# Side-chain swaps in a minibinder against a bacterial Smr domain-containing protein

The surface covered on the target, a bacterial Smr domain-containing protein, ran from a proline-rich N-terminal loop, across a short strand and the loop after it, to one face of a helix. It mixed hydrophobic side chains with many acidic ones.

Target sequence: MTEENFPPEDLPHRVPVEDSIDLHTFSPRDVVSVVEEYLEAAAEKGYTEVRLIHGKGKGVQRAAIRTVLSRHPLVAAFSDASPGEGGWGATQVVLRSRG

Starting minibinder, 89 residues: NPDYDAEYARRIIARYQANGADFSERRIREALRIFYLSWIVLNQALLRAERAEERDPAQERELRELIQGLRDAIADAERRQRALRRASQ

Modelled complex:
Amino acid sequence: MTEENFPPEDLPHRVPVEDSIDLHTFSPRDVVSVVEEYLEAAAEKGYTEVRLIHGKGKGVQRAAIRTVLSRHPLVAAFSDASPGEGGWGATQVVLRSRG
Amino acid sequence: NPDYDAEYARRIIARYQANGADFSERRIREALRIFYLSWIVLNQALLRAERAEERDPAQERELRELIQGLRDAIADAERRQRALRRASQ
């Protein structure tokens, strides 16, 4: 078995990491890892603030996300989004500068 | 550009299926990064497709299949990563 062509040629820098992401399509089990990877990609792209949209439901996803945010090395602060930005259904995150 | 992202996803899934058993820990970490980013990309593409004024059910179905394929590849790569880390302790 040979170790050929993987990973394939680099993903373009056109990773569509915007300054917000809608996370409700991910299961609660998966959302933690998705947030970790998203934050790294967002910081690499140079964003200083991002918004994580998780919905208002029973708050299970929100709680899982905020647990990740509380210990993530790239996160300086986080809070509920303003009412026009999703309110309780989204979390605004301030990212640390990359050193 | 959804067609680009879908084709890239097919390629990385297929190559992982063909070669992943032989990956070093470093190669697995690289694969996981690519899988997660592609998974994020395709999920956002699906959300946009679901919100489009004219929806394409065949495209949505293809995106859902690729998203599931990436989730399966991620799960397998994470299991392999844990096994390699235990072996190196």

All structures and outcomes here were computed predictions, untested by experiment. Each candidate was made from the best design so far, the incumbent, and compared with it. Swaps always refer to the binder, and target residues are marked as such.

## 1. A31V+W39R+Q44F+R51H

Per the model, binding after A31V+W39R+Q44F+R51H moved far downward from the starting design. In the binder's second helix, W39 had rested against target F26, D30 and V34, A31 had touched target F6, and R51 had formed a salt bridge with target D22. The candidate could not be placed reliably. Putting a charge in place of tryptophan's broad ring may have hurt, but no swap was isolated.

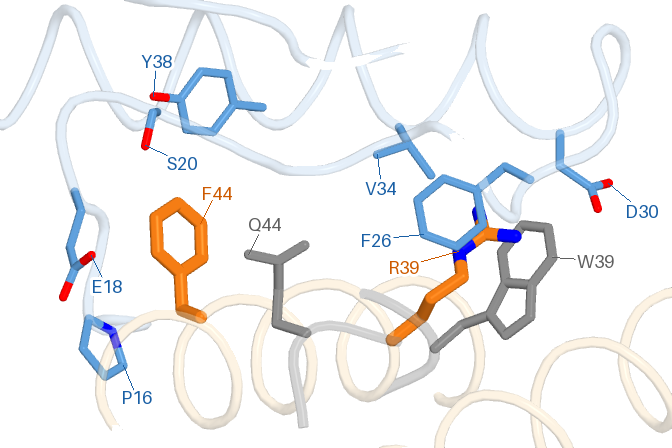
W39R and Q44F near target F26, D30, V34 and Y38, with old side chains gray, new ones orange and target residues blue. Here and below, any dashes link polar atoms that lie close in one sampled model; the discussion ignores those that don't recur across predictions.

## 2. D22M+Y36K+I40Y+N43I

The D22M+Y36K+I40Y+N43I variant was predicted to bind far less tightly than the incumbent. Binder I40 had sat among target I21, V34 and Y38, Y36 had lain along target S33 and E37, and N43 had hydrogen-bonded to target T25. No dependable complex emerged. Crowding at position 40 and loss of the hydrogen bond were both plausible causes.

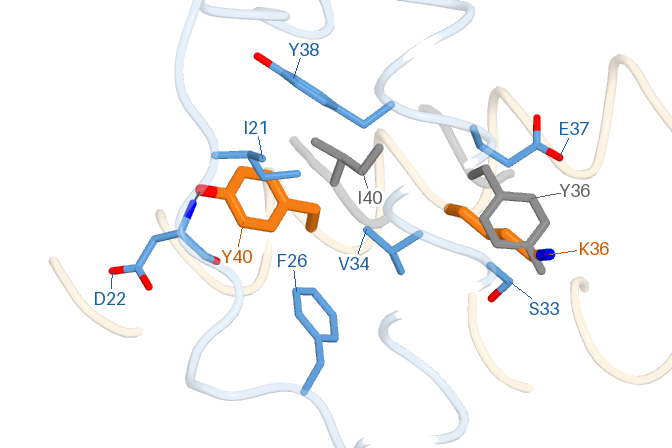
I40Y and Y36K with target I21, S33, V34, E37 and Y38.

## 3. L47Y

The expected effect of L47Y on affinity was detrimental. The leucine, in the second helix, had leaned on target D22 and T25, whereas the tyrosine met target H24 and T25. The larger ring perhaps suited this edge of the site less well, and new polar contacts from binder Y4 and R15 did not make up the difference.

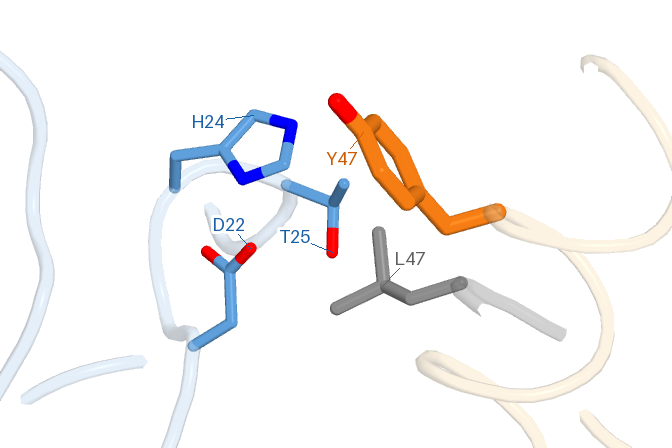
L47Y beside target D22, H24 and T25.

## 4. R71N

R71N on the binder sent modelled binding far down against the incumbent. Reaching from the third helix, R71 had paired with target D30 despite the like charge of target R29 nearby. With asparagine, the binder's placement became uncertain. A short, neutral side chain cannot keep that salt bridge, which was apparently worth more than any repulsion cost.

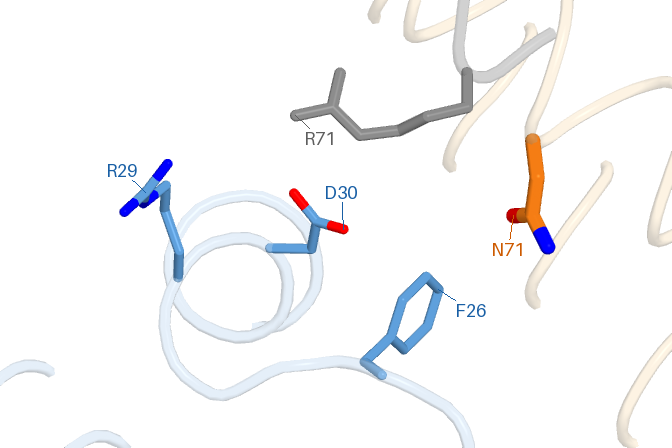
R71N near target F26, R29 and D30.

## 5. R33Y

Per the model, binding after R33Y moved steeply downward relative to the incumbent. R33, in the second helix, had formed salt bridges with E37, E40 and E44 on the target helix. The tyrosine variant gave no trustworthy bound structure, suggesting that a neutral ring could not stand in for a cation opposite this acidic cluster.

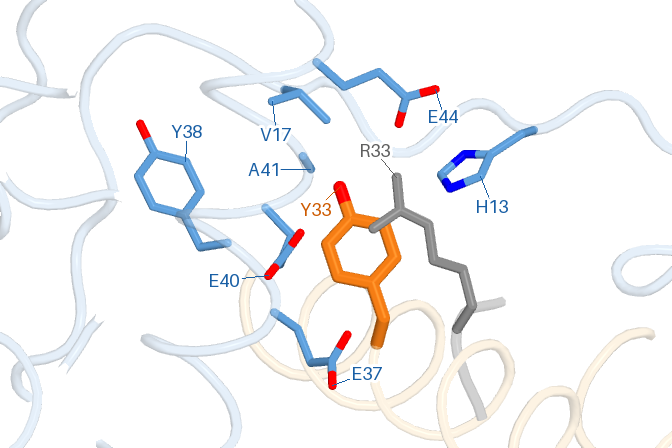
R33Y facing target E37, E40, A41 and E44.

## 6. R33G

The R33G variant was computed to bind much less tightly than the incumbent. Glycine only grazed target E37, the salt bridges were gone, and binder R27 no longer rested on target F6. Glycine may also have loosened the helix, but since both a large and a tiny neutral residue fared badly, the missing arginine was the simpler explanation.

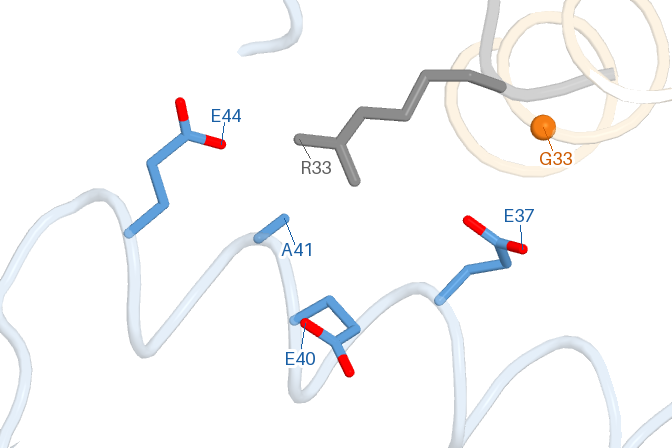
R33G with target E37, E40, A41 and E44.

## 7. R71Y

The predicted effect of R71Y on affinity was detrimental. Tyrosine gave up the salt bridge and kept only marginal contact with target D30. The drop was smaller than with asparagine, possibly because the ring filled more of the space, but both results pointed to a preference for positive charge here.

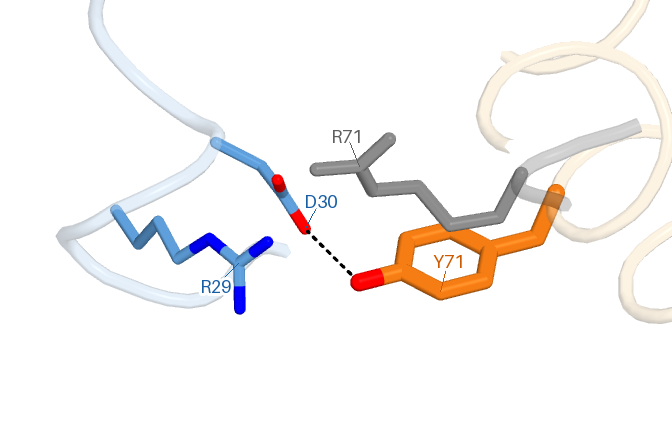
R71Y next to target R29 and D30.

## 8. R27E+R33A+R51F

With R27E+R33A+R51F on the binder, computed binding was far down against the incumbent. R27 had touched target E3 and hydrogen-bonded to the backbone of target F6, while R33 and R51 had paired with target carboxylates. No credible binding arrangement remained. Stripping arginines and adding an acid probably clashed with the target's negative surface, though the loss of R33 might have been enough.

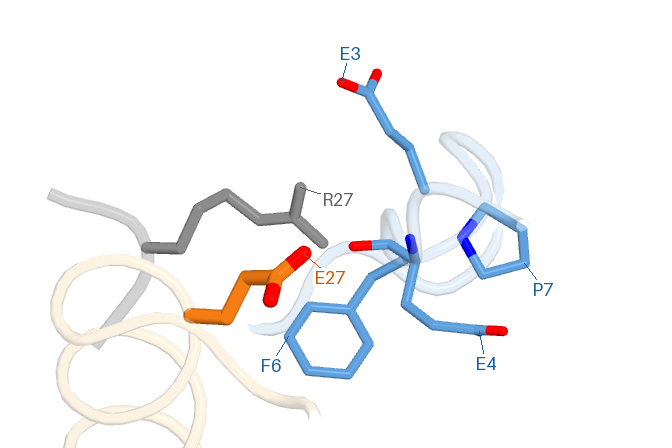
R27E near target E3, E4, F6 and P7.

## 9. N1G+R15Y+R27Q+I34T

Per the model, binding after N1G+R15Y+R27Q+I34T moved neither up nor down to any real degree, and the incumbent stayed. Y15 lost the arginine's hydrogen bond to the backbone of target N5, but bonded to target E4 and still covered target F6 and P8. At position 27, the backbone hydrogen bond moved from target F6 to E4. T34 touched target F6 and P7, and position 1 made no lasting contact. The target loop seemed to accept alternative partners.

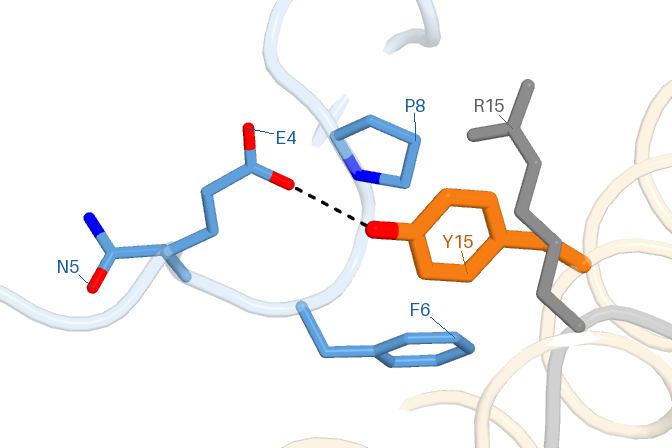
R15Y alongside target E4, N5, F6 and P8.

## 10. N43D

The N43D variant was predicted to bind more tightly than the incumbent, and replaced it. Like asparagine, this second-helix aspartate hydrogen-bonded to target T25 and lay against target F26. Elsewhere, binder Y4 reached target R14 and binder I34 reached target F6, while W39 lost touch with target V34. A carboxylate may accept a stronger hydrogen bond, but the unchanged local contacts did not explain the gain.

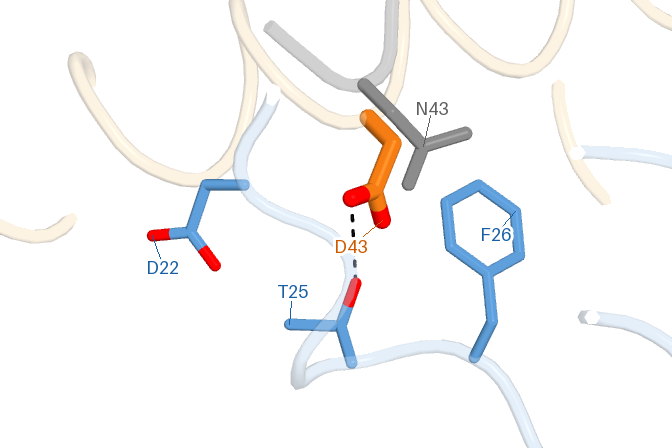
N43D with target D22, T25 and F26.

## 11. R11N+Y16I+R33Y

The expected effect of R11N+Y16I+R33Y on affinity was severely detrimental. In the incumbent, first-helix R11 had paired with target D10, R33 had paired with target E44, and Y16 had only brushed target F6. The model could not settle on a complex. R33Y had already been costly alone, so little could be concluded about the other swaps.

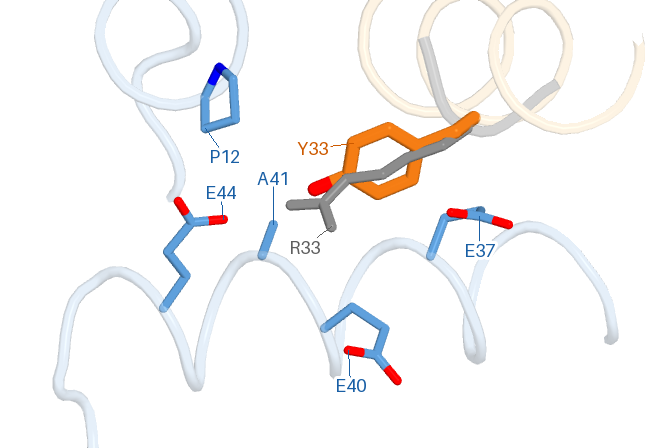
R33Y among target P12, E37, E40 and E44.

## 12. N1G+R27Q+I34T

N1G+R27Q+I34T on the binder left predicted binding roughly flat, and the swaps were not kept. Q27 again bonded to the backbone of target E4 instead of F6. T34 held target F6 but let go of target P7, and G1 stayed clear of the interface. Binder Y8 and R11 also came away from target P8, suggesting some slack in how this loop was held.

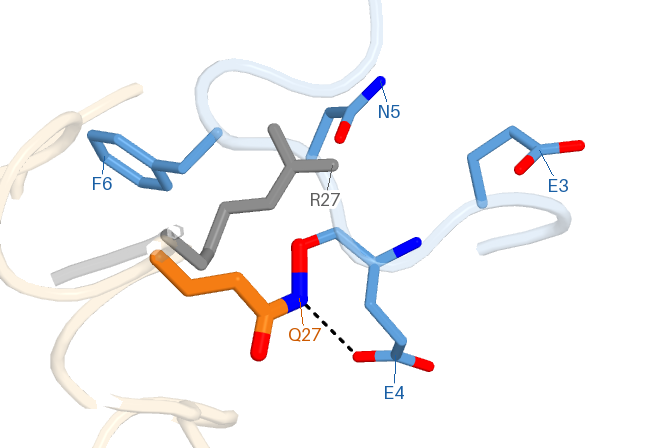
R27Q beside target E3, E4, N5 and F6.

## 13. Y4Q

Per the model, binding after Y4Q moved downward relative to the incumbent. From the binder's opening loop, tyrosine had lain against target L11 and R14 and hydrogen-bonded to the backbone of target P12. Glutamine made no persistent contact, and binder R27 lost its bond to the backbone of target F6. The ring probably offered a packing surface that a flexible amide could not.

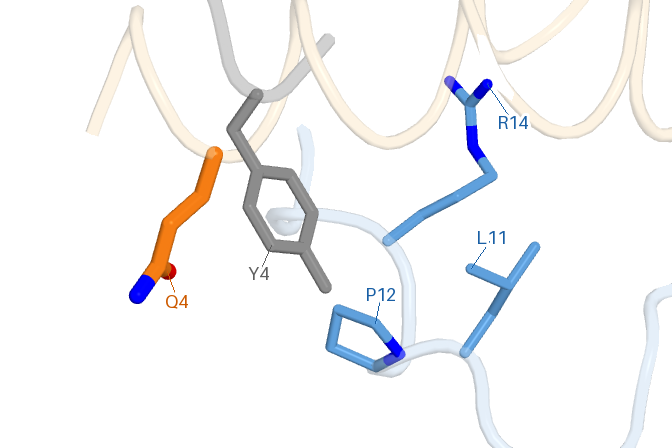
Y4Q near target L11, P12 and R14.

## 14. D5N+Y8R+R51K

The D5N+Y8R+R51K variant was modelled to bind more tightly than the incumbent and took its place, carrying N43D along. Position 5 exchanged a salt bridge with target R14 for contact with target P16. Position 8, in the first helix, moved from target P8, L11 and H13 to target D10 and V15. R51 had by then only skimmed target D22 and H24, and K51 held no stable contact. More positive charge near the acidic loop may have helped, but no single swap could be credited.

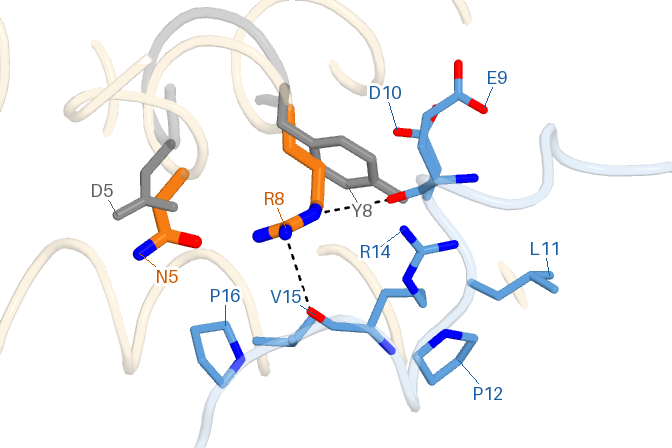
Y8R and D5N with target D10, L11, R14, V15 and P16.

## 15. N5D+R8Y+R15H+V41E

The computed effect of N5D+R8Y+R15H+V41E on affinity was beneficial, and this candidate became the incumbent, retaining D43 and K51. Positions 5 and 8 returned to their starting residues, with Y8 now against target L11 and R14. Where R15 had touched only target F6, H15 also met target P8 and hydrogen-bonded to the backbone of target N5. In the second helix, E41 kept valine's contact with target P16, lost target V15, and added a salt bridge with target R14. Pairing with this basic residue was a plausible benefit, though it was not tested alone.

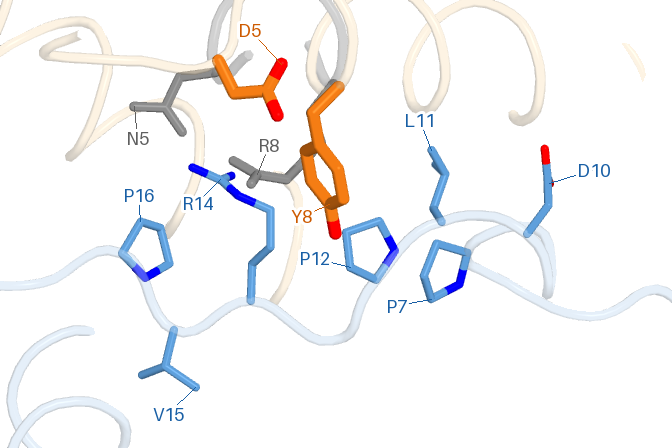
R8Y and N5D with target D10, L11, R14 and P16.

## 16. S24N+R27Q+I34L+K51R

With S24N+R27Q+I34L+K51R on the binder, expected binding was about flat, so the incumbent stood. N24 lost serine's hydrogen bond to target E3, and Q27 gave up all of arginine's contacts, including a salt bridge to that same glutamate. L34 covered target F6 and P7 as isoleucine had, and R51 paired with target D22. Gains at one end of the interface may have offset losses at the other.

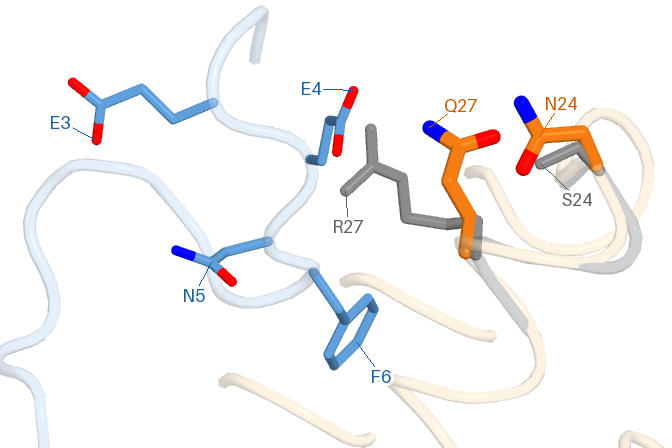
R27Q and S24N near target E3, E4, N5 and F6.

## 17. F23M+A31F+R33K

Per the model, binding after F23M+A31F+R33K moved far downward from the incumbent. Binder F23 and A31 had both bordered target F6, and neither replacement kept a steady contact. The binder shifted on the target, with Y8 leaving target L11 and R14, and binder R11 losing its salt bridge to target D10. K33 still paired with target E44. A bulky ring at position 31 may have crowded out target F6, although the other swaps could have contributed.

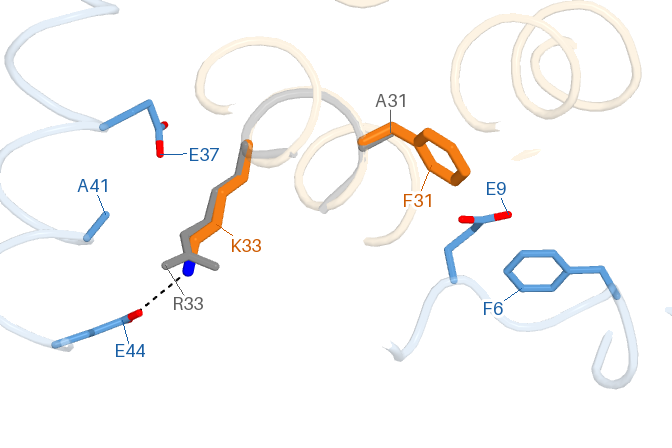
R33K and A31F with target F6, E37, A41 and E44.

## The best design and what the predictions favored

Candidate 15 ranked highest, with a confidently modelled interface and far better predicted binding than the start. Its net changes were R15H+V41E+N43D+R51K, of which only N43D was tested alone.

Final sequence: NPDYDAEYARRIIAHYQANGADFSERRIREALRIFYLSWIELDQALLRAEKAEERDPAQERELRELIQGLRDAIADAERRQRALRRASQ

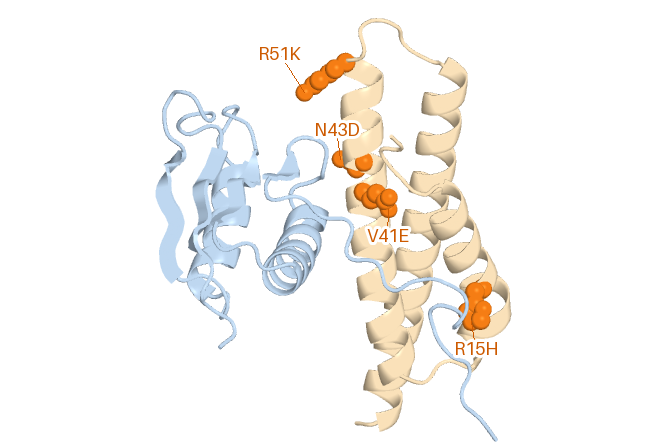
The whole final complex, with the target pale blue, the binder pale orange and side chains that differ from the start as orange spheres.

The predictions most clearly favored arginines facing the acidic target helix: binder R33 toward target E37 and E44, and binder R71 near target D30, although the latter pairing was not among the final contacts. Every neutral replacement at either position lowered predicted binding. Acids suited particular spots, with binder D43 at target T25 and, less certainly, binder E41 at target R14.

For packing, single swaps favored leucine over tyrosine at binder position 47 and, in an earlier incumbent, tyrosine over glutamine at position 4. The best design enclosed target F6 with binder I12, H15, F23, A31, I34 and F35, and laid binder Y36, W39 and I40 over the patch around target F26 and V34. Grouped swaps suggested keeping position 31 small, 36 and 39 aromatic, and 40 aliphatic, while positions 27, 34 and 51 tolerated some substitutions. The predictions argued most firmly against removing the arginines at 33 and 71, and more tentatively against adding bulk beside target F6 or replacing the central aromatics with charged side chains.